# Building an Antibody Interface on a DUF982 Domain

The target is a DUF982 domain-containing protein from Phyllobacterium. The binder is an antibody Fv made of two chains, VH and VL.

Target sequence: MRDLPFPYVTIETEQLGGTRNISSVEEAADFLEMYWPIKKGEKFVEAKQACIEALEGKIMCTAARSAFIEAAKEADIYVAEKRL

Starting binder, VH and VL: VH: QVQLVQSGAEVKKPGASVKVSCKASGYRSILYIIHWVRQAPGQGLEWMGTILPLRGPTNYAQKFQGRVSMTRDTSTSTVYMELSSLRYEDTAVYYCARQDSIIYDGGKLLLPEAILYWGQGTLVTVSS VL: QSVLTQPASVSGSPGQSITISCTGTSSDVEIIDYVSWYQQHPGKAPKLMIYEVSKRRSGVSSRFSGSKSGNTASLTISGLQAEDEADYYCFSLLSPSRYVFGGGTKLTVL

Structure prediction before any mutation:
């Protein structure tokens, strides 16, 4: 299995203690499934869909990254991102 | 059609370990959760934990922490549950069960925190 | 015991309606918002009937419906039939990536 990399996004997480850099679509997808603080919200739904579509080759991994950033902001866990 | 096929029944002695396999066929989705659920004779369903086969992270029920290990082999579309230090009360049917991350129902995108597909179950008997 | 409490058994006659409850034990937790319901006949794996509280799985009879009120989710079976005799479980997200089943309810059709 080959990762779909993107420039990192830094988020907060209680379950992992502190902050974490997410730098692939696969990491983002696992994080949305396993560590997301509240599994609801419009941007959360859009991020899961975007990750699936990127994994299926239907959209660019940077599009999934953008959706993930918006979900992180919605959940109030966004910290920072590596500039493109 | 997703189909989950589990390994056959096992008889184990107390203190041993058991490893149950769960192989998916008809599988097309990339993002899903595998639950492991057990049911002792005459008892209810008991959630044991999850594995996300994409990268393999796991989360275990506190009761099984330290005794359970869930792994996957992506090349064969197979997940495994291993339970160690077996006791008589671990006698149960063990199910693998699949939750899709997102489904479409009537044109709507839904997040069903729900199990869509179940394996046939694997009876594990612990006896001396 | 389980965070989700179900009655141990319920019964009804053919043609009647019955309701099975699933009550969270933590008053401020939104555990009920994620409830799904499973039917299990003896010797068989469970089968998903209702998800997201009230949404019916494709192929499930319209006699099955789900609802919630306060900290309680309910499964209602109308037009009760002999084949509805089974065990019923509620299941929900307890916290991120942690799940729980209710204790189960045996439905008897008299």
């Amino acid at each position: 299995m080959r990762d779909l990399p993107f420039p990192y996004v830094t988020i907060e997480t209680e379950q992992l203690g502190g902050t974490r850099n997410i730098s692939s679509v696969e990491e983002a997808a696992d994080f949305l499934e396993m560590y997301w603080p509240i599994k609801k919200g419009e941007k959360f739904v859009e991020a899961k869909q975007a990750c699936i579509e990127a994994l299926e080759g239907k959209i660019m991994c940077t599009a999934a990254r953008s959706a993930f950033i918006e979900a992180a902001k919605e959940a109030d866990i966004y910290v920072a991102e590596k500039r493109l | 059609q997703v189909q989950l096929v589990q390994s056959g029944a096992e008889v184990k002695k107390p203190g041993a370990s058991v490893k149950v396999s769960c192989k998916a066929s008809g599988y097309r989705s990339i993002l899903y959760i595998i639950h492991w659920v057990r049911q002792a004779p005459g008892q209810g369903l008991e959630w044991m934990g999850t594995i996300l086969p994409l990268r393999g992270p796991t989360n275990y029920a506190q009761k099984f922490q330290g005794r359970v290990s869930m792994t996957r082999d992506t090349s064969t579309s197979t997940v495994y549950m291993e339970l160690s230090s077996l006791r008589y009360e671990d006698t149960a049917v063990y199910y693998c069960a699949r939750q899709d991350s997102i489904i479409y129902d009537g044109g709507k995108l839904l997040l069903p925190e729900a199990i869509l597909y179940w394996g046939q179950g694997t009876l594990v008997t612990v006896s001396s | 015991q389980s965070v989700l409490t179900q009655p141990a058994s319920v019964s009804g006659s053919p043609g009647q309606s019955i309701t099975i409850s699933c009550t969270g034990t933590s008053s401020d937790v939104e555990i009920i918002d994620y409830v799904s319901w499973y039917q299990q006949h003896p010797g068989k794996a469970p089968k998903l009937m209702i998800y997201e509280v009230s949404k019916r799985r494709s192929g499930v009879s319209s006699r099955f419906s789900g609802s919630k009120s306060g900290n309680t989710a309910s499964l209602t079976i109308s037009g009760l039939q002999a084949e509805d005799e089974a065990d019923y479980y509620c299941f929900s997200l307890l916290s991120p990536s942690r799940y729980v089943f209710g204790g189960g309810t045996k439905l008897t059709v008299l």

Residues are numbered sequentially along each chain shown, not by an antibody scheme. Structures and outcomes alike are computed, not measured: each effect on binding is judged from how well a structure prediction model rates the interface.

## The site

The target offers a mostly helical surface with two characters. One part is acidic, with target Glu26, Glu27, Asp30 and Glu33, and target Asp3 nearby. The other mixes greasy residues, such as target Phe44, Val45, Ile52 and Leu55, with target Lys48 and Gln49. A loop from target Trp36 to Lys40 adds more positive charge.

In the starting model, VH does most of the work. Its CDR-H1 and CDR-H2 loops lie over the acidic part, and CDR-H3 reaches target Lys48 and its neighbours. VL touches target Met34 and Lys39 at the edge.

## CDR-H2 over the acidic helix

Q: VH Arg55 forms salt bridges with target Asp3 and Asp30, and the VL Ser97 side chain hydrogen-bonds to the backbone of target Met34. What does the step VH p.Arg55Pro + VL p.Ser97Gly do?

A: The predicted effect is negative, so the working design stays as it is. VH Pro55 only grazes target Asp30, and both salt bridges are gone. VL Gly97 still pairs with target Met34, now backbone to backbone. Losing a positive charge beside acidic residues probably hurts, though the paired swaps cannot be separated.

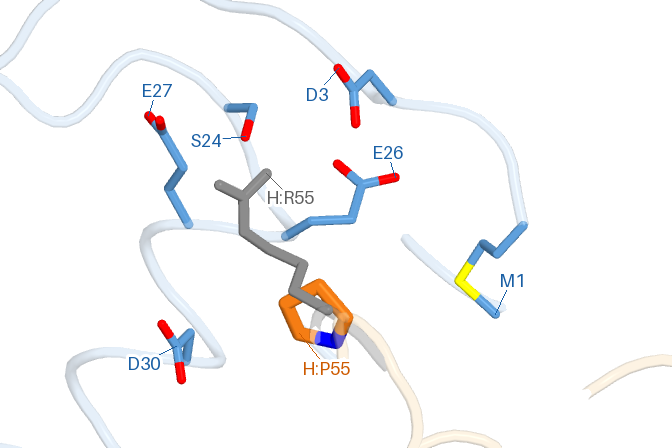
Close-up of VH p.Arg55Pro near target Asp3, Glu26 and Asp30, with the old side chain gray, the new one orange and the target's residues blue. In every panel, a dashed line is a polar contact in that particular model; the text counts only contacts that most of the models share.

Q: Next door, VH Leu54 rests against target Glu26. What if it becomes polar, as VH p.Leu54Asn?

A: The predicted effect is strongly negative, and the swap is dropped. The model settles on no reliable placement for the new complex, so there are no new contacts to compare. Asparagine is polar where leucine is greasy, and that loss of hydrophobic character is a likely cause.

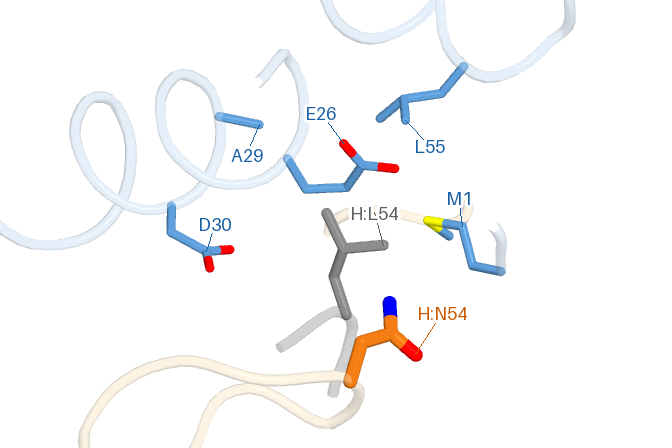
Close-up of VH p.Leu54Asn, with target Glu26, Asp30 and Leu55 among the residues drawn.

## CDR-H1 along the helix

Q: VH Ile33 packs against target Glu33. Does it matter if the same greasy bulk is branched differently, as in VH p.Ile33Leu?

A: The predicted effect is strongly positive, and VH Leu33 joins the working design. Yet the local contacts look thinner: the leucine just skims target Glu33 and Met34. Elsewhere, VH Glu113 gains a salt bridge with target Lys39. The listed contacts do not account for so large a gain.

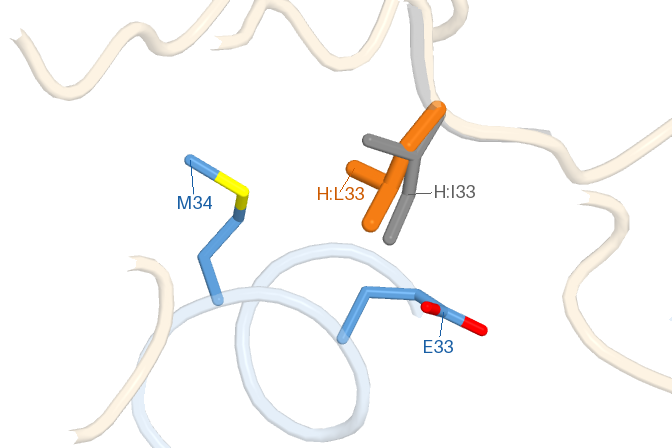
Close-up of VH p.Ile33Leu beside target Glu33 and Met34.

Q: VH Ile30 sits on target Ile52 and Leu55. Can a long, charged side chain replace it, as VH p.Ile30Lys?

A: The predicted effect is neutral, so the working design keeps isoleucine. VH Lys30 holds no lasting contact with the target, and the backbone hydrogen bond from VH Ser101 to target Lys48 also disappears. The greasy contact at position 30 therefore seems to contribute little.

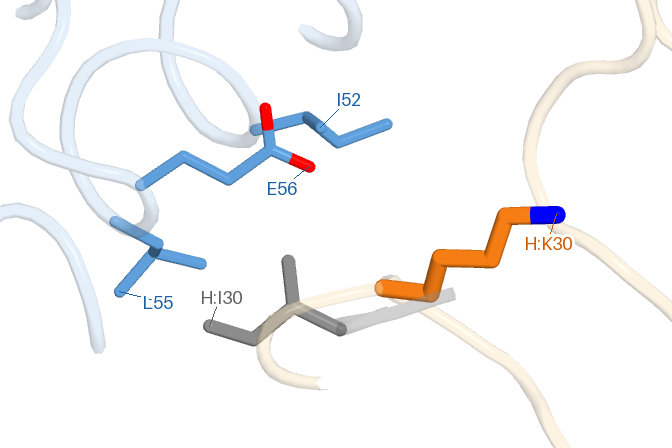
Close-up of VH p.Ile30Lys near target Ile52, Leu55 and Glu56.

## The VL edge and target Met34

Q: VL Tyr34 lightly touches target Lys39. Would a larger aromatic ring help, as VL p.Tyr34Trp?

A: Its predicted effect is neutral, and the swap is not carried forward. VL Trp34 does pack against target Lys39 and Lys40, so it makes fuller contact. That extra contact brings no predicted gain, a reminder that more touching is not always better.

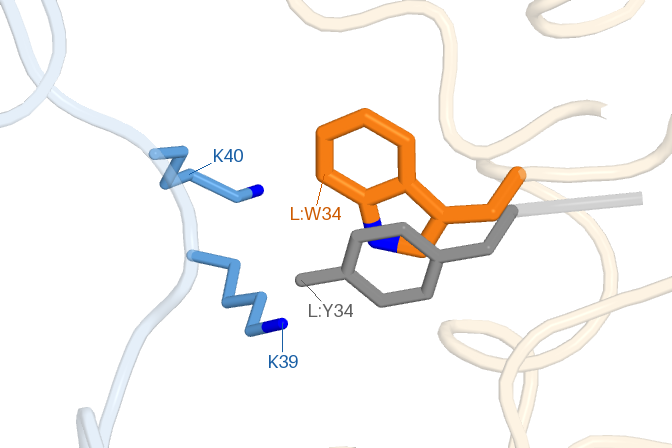
Close-up of VL p.Tyr34Trp with target Lys39 and Lys40.

Q: What happens when several positions around target Met34 and the acidic helix grow greasier together, in VH p.Leu33Trp + VH p.Arg55Met + VH p.Asn59Leu + VL p.Ser97Met?

A: The predicted effect is strongly negative, and the working design is unchanged. There are local gains: VH Trp33 hydrogen-bonds to target Glu33, and VH Leu59 packs on target Met34. But VH Met55 cannot keep the salt bridge with target Asp30, and VL Met97 loses the hydrogen bond to the Met34 backbone. VH Leu52 and Leu54 also lose contacts. The missing charge at VH 55 may contribute, but no single swap can be blamed.

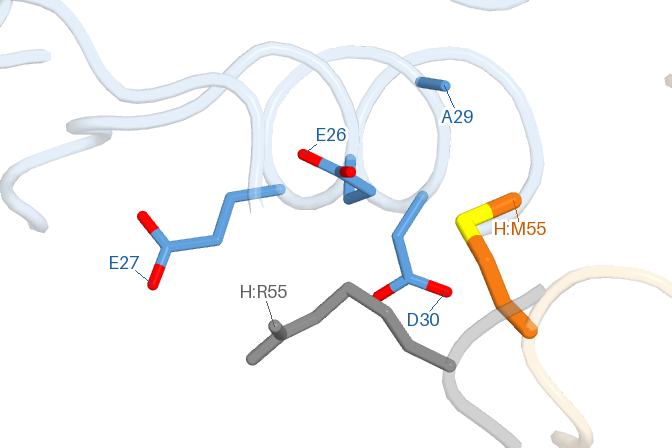
Close-up of VH p.Arg55Met near target Glu26, Glu27, Ala29 and Asp30.

## CDR-H3 and its CDR-H1 neighbour

Q: VH Ile102 packs on target Lys48, Gln49 and Ile52, and VH Leu111 on target Phe44, Val45 and Lys48. What follows from changing both along with CDR-H2, in VH p.Leu54Phe + VH p.Arg55Tyr + VH p.Ile102Glu + VH p.Leu111Trp?

A: The predicted effect is strongly negative, and none of the swaps is kept. The model cannot place any of the new side chains with confidence, so their contacts explain nothing. The step puts a charge where isoleucine was and removes one at VH 55, but it cannot show which change matters.

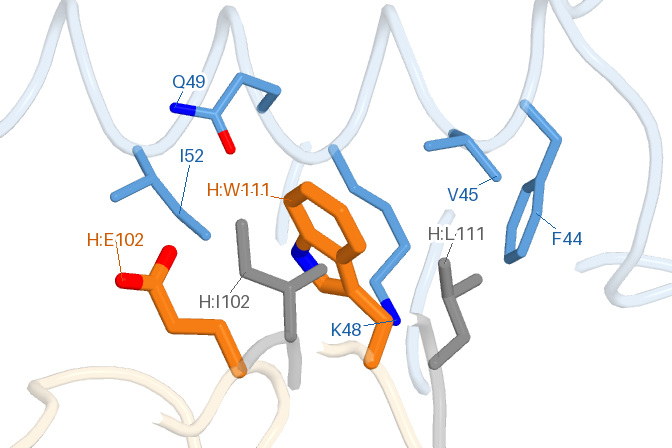
Close-up of VH p.Leu111Trp and VH p.Ile102Glu, with target Phe44, Val45, Lys48, Gln49 and Ile52.

Q: Back at VH Ile30, what does a small, partly polar residue do, as VH p.Ile30Thr?

A: This one is neutral in predicted effect, and isoleucine stays in the working design. VH Thr30 still packs on target Leu55 but lets go of target Ile52, while VH Asn59 picks up target Met34. As with lysine here, the position appears tolerant.

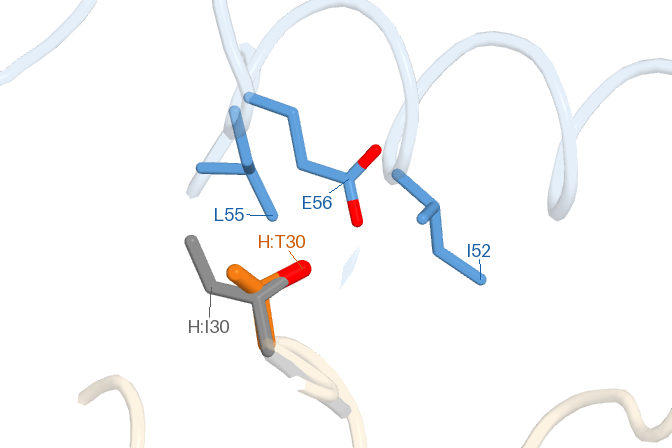
Close-up of VH p.Ile30Thr near target Ile52, Leu55 and Glu56.

Q: VH Leu109 packs on target Val45 and Gln49. Does an aromatic ring serve better, as VH p.Leu109Phe?

A: No change is predicted; the effect is neutral and the working design stands. VH Phe109 keeps target Gln49 but loses target Val45. Both side chains are greasy, which may be why the exchange costs so little.

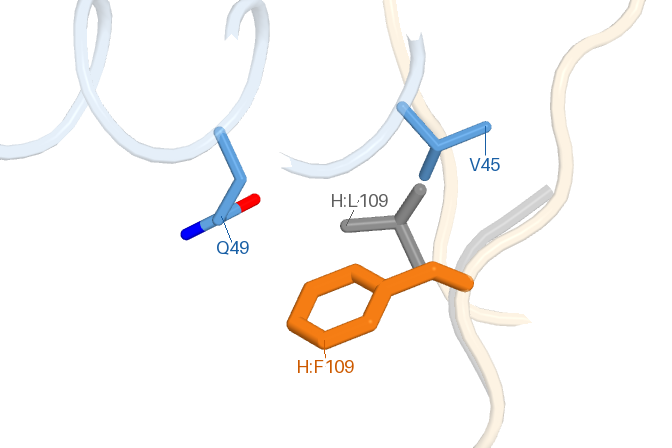
Close-up of VH p.Leu109Phe with target Val45 and Gln49.

## CDR-H2 between target Asp30 and Tyr35

Q: VH Leu52 packs on target Asp30, Glu33 and Met34, and VH Pro57 on target Asp30 and Met34. What does the step VH p.Arg28Asn + VH p.Leu52Phe + VH p.Pro57Thr + VH p.Leu110Thr do?

A: The predicted effect is positive, and all these swaps enter the working design. VH Phe52 keeps the old contacts and adds target Ala29. VH Thr57 hydrogen-bonds to target Asp30 and packs on target Met34 and Tyr35. Positions 28 and 110 have no steady target contact before or after. There are losses too, including the salt bridge from VH Arg55 to target Asp30. The larger ring and the new hydrogen bond plausibly help, but the credit is shared.

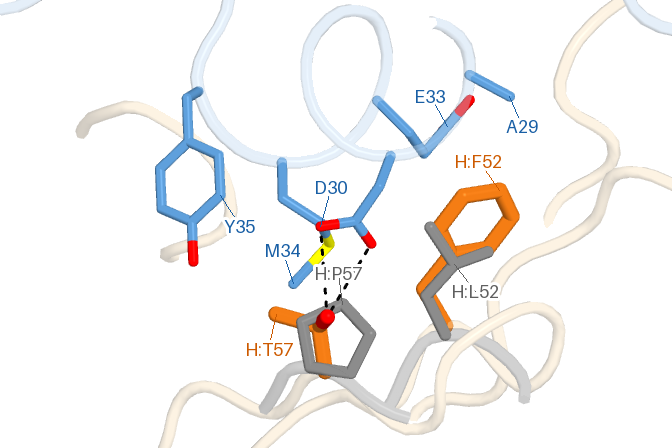
Close-up of VH p.Leu52Phe and VH p.Pro57Thr near target Ala29, Asp30, Glu33, Met34 and Tyr35.

## Polar and greasy contacts in the middle

Q: VH Ser101 hydrogen-bonds to target Glu33 and Lys48, VL Tyr34 to the backbone of target Lys39, and VL Pro96 packs on target Tyr35. What if these change together, in VH p.Ser29Leu + VH p.Ser101Glu + VL p.Tyr34Val + VL p.Pro96Gly?

A: The predicted effect is neutral, and the working design is retained. VH Glu101 and VL Gly96 hold no steady target contact, and VL Val34 only brushes target Lys39. In partial exchange, VL Tyr99 hydrogen-bonds to target Lys39 and VH Leu31 moves onto target Glu56. Gains and losses may cancel, so this does not prove each position dispensable.

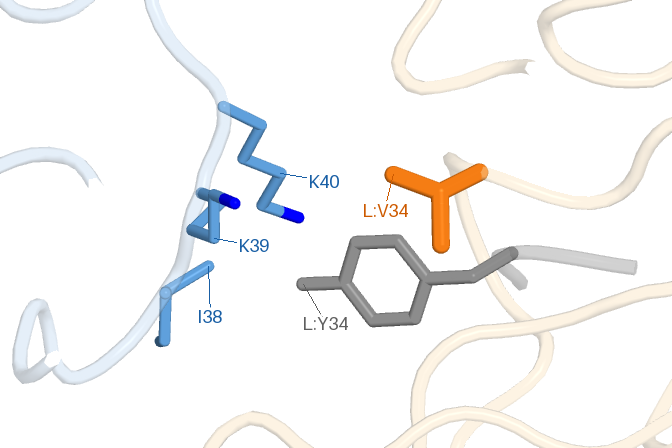
Close-up of VL p.Tyr34Val with target Ile38, Lys39 and Lys40.

Q: Can VH Ile102 trade greasy packing for polarity, as VH p.Ile102Thr?

A: It can, with a neutral predicted effect, but the working design keeps isoleucine. VH Thr102 gives up packing on target Val45, Lys48 and Gln49 and hydrogen-bonds to target Gln49 instead. That new bond may offset the lost packing.

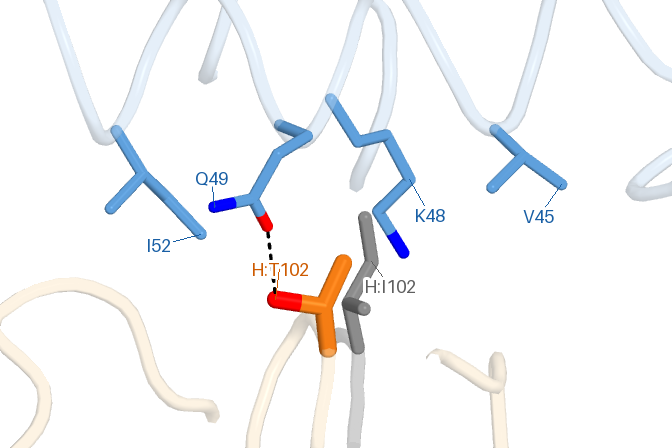
Close-up of VH p.Ile102Thr near target Val45, Lys48, Gln49 and Ile52.

Q: And can VH Leu33 make the same kind of trade, as VH p.Leu33Ser?

A: Here too the predicted effect is neutral, and leucine remains. VH Ser33 replaces packing on target Glu33 with a hydrogen bond to it. Nearby, VH Leu31 shifts from target Ala29 and Ile52 to Glu56. A small polar group beside an acidic residue is a reasonable substitute.

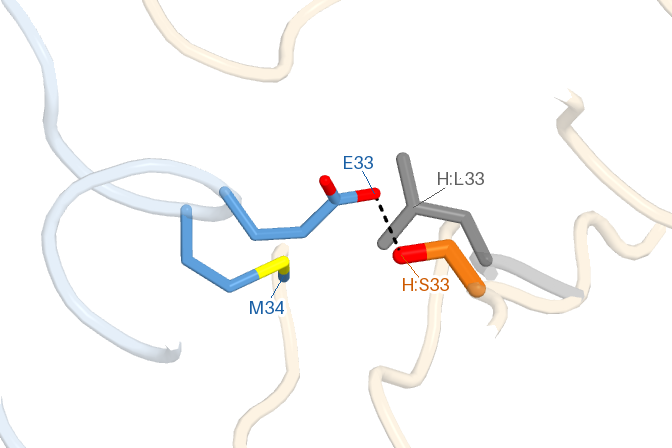
Close-up of VH p.Leu33Ser with target Glu33 and Met34.

## CDR-H2 revisited, with the VL edge

Q: How much of CDR-H2 can be rebuilt at once, as in VH p.Phe52Asn + VH p.Leu54Gly + VH p.Arg55Lys + VH p.Asn59Phe?

A: The predicted effect is strongly negative, and the working design holds. VH Asn52 hydrogen-bonds to target Asp30 but no longer packs on Ala29 or Glu33. VH Gly54 loses target Leu55 and scarcely meets Glu26. VH Lys55 keeps the positive charge but not the salt bridge with target Asp3. VH Phe59 does pack on target Met34 and Tyr35. Lost greasy surface at 52 and 54 is a likely contributor, though the swaps are not separated.

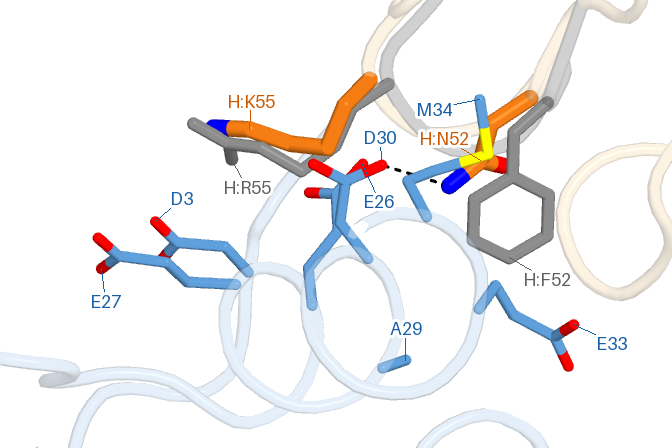
Close-up of VH p.Arg55Lys and VH p.Phe52Asn, with target Asp3, Glu26, Asp30, Glu33 and Met34 among the residues drawn.

Q: What if VH 54 stays greasy but becomes aromatic while the VL edge changes, in VH p.Leu54Phe + VL p.Tyr34Phe + VL p.Leu93Asn + VL p.Tyr99Asp?

A: The predicted effect is negative, and nothing is carried forward. VH Phe54 keeps its packing on target Glu26 and Leu55. On the VL side, Phe34 loses the hydrogen bond to the target Lys39 backbone, having no hydroxyl, and Asn93 barely reaches Lys39. Weaker contact around target Lys39 may matter, but the step does not isolate it.

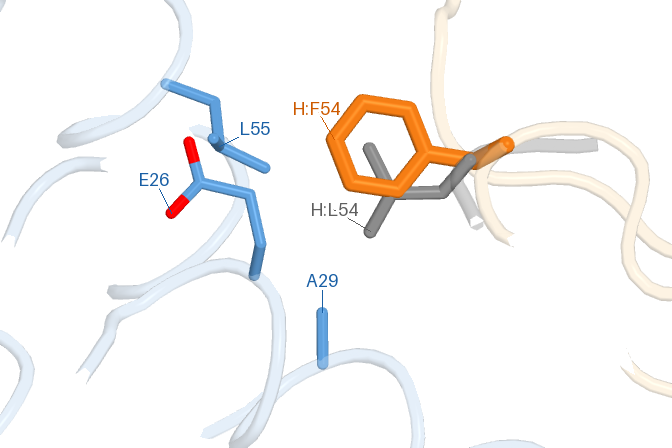
Close-up of VH p.Leu54Phe with target Glu26, Ala29 and Leu55.

## CDR-H1 and the base of CDR-H3

Q: VH Ile30 now packs on target Leu55 and Glu56, while VH Pro112 has no steady target contact. What does VH p.Ile30Thr + VH p.Pro112Ala do?

A: The predicted effect is positive, and both swaps join the working design. Neither new side chain steadily touches the target. The changes lie elsewhere: VH Leu31 moves from target Ala29 and Ile52 to Glu56, while VH Leu111 and VL Tyr34 both pack on target Lys40. The contacts do not show why this helps. VH p.Ile30Thr alone was neutral in an earlier working design, so the alanine or the new context may matter.

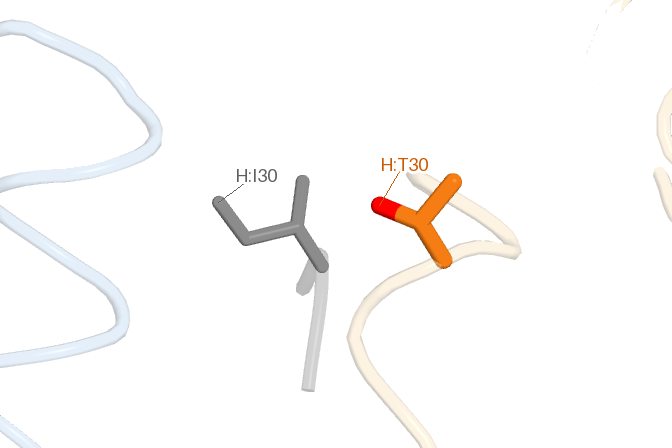
Close-up of VH p.Ile30Thr with the old binder laid onto the new pose, where no target residue is close enough to be drawn.

## The overall best

The best design is the working design after this step, and its predicted improvement over the start is large. It carries VH Asn28, Thr30, Leu33, Phe52, Thr57, Thr110 and Ala112.

Final binder, VH and VL: VH: QVQLVQSGAEVKKPGASVKVSCKASGYNSTLYLIHWVRQAPGQGLEWMGTIFPLRGTTNYAQKFQGRVSMTRDTSTSTVYMELSSLRYEDTAVYYCARQDSIIYDGGKLTLAEAILYWGQGTLVTVSS VL: QSVLTQPASVSGSPGQSITISCTGTSSDVEIIDYVSWYQQHPGKAPKLMIYEVSKRRSGVSSRFSGSKSGNTASLTISGLQAEDEADYYCFSLLSPSRYVFGGGTKLTVL

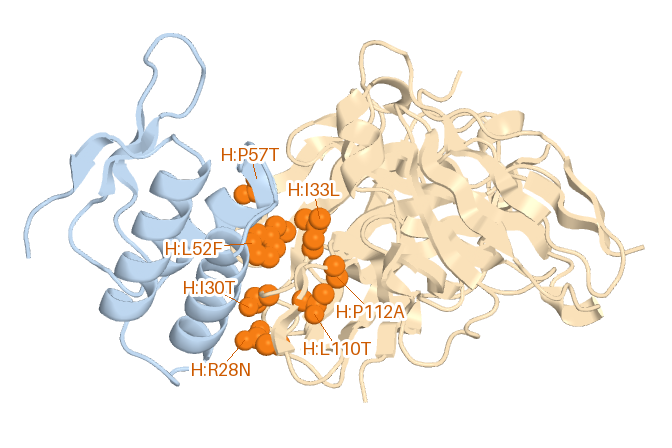
The whole final complex, with the target pale blue, the binder pale orange and the side chains that differ from the start shown as orange spheres.

## What this target wants from a binder

The predictions favor a CDR-H2 that is both greasy and positively charged. VH 54 wants leucine: asparagine alone is strongly unfavorable, and the steps bringing glycine or phenylalanine also fall short. VH 55 is best left as arginine, facing target Asp3, Glu26 and Asp30. Every step that replaces it scores worse, although always alongside other swaps. Phenylalanine at VH 52 and threonine at VH 57 look useful as part of a successful group.

In CDR-H1, leucine at VH 33 is clearly favored over isoleucine, while serine is tolerated later. VH 30 is permissive and need not touch the target. In CDR-H3, greasy residues at VH 102, 109 and 111 suit the surface around target Val45 and Gln49, with threonine tolerated at 102 and phenylalanine at 109.

On VL, Ser97 meets target Met34, and both steps that replace it do worse, again in company. Tyr34 accepts tryptophan alone, but its hydrogen bond to the target Lys39 backbone is a sensible feature to keep.

The main things to avoid are a polar residue at VH 54, loss of the arginine at VH 55, and wholesale rebuilding of CDR-H2. Added contact by itself is a poor guide.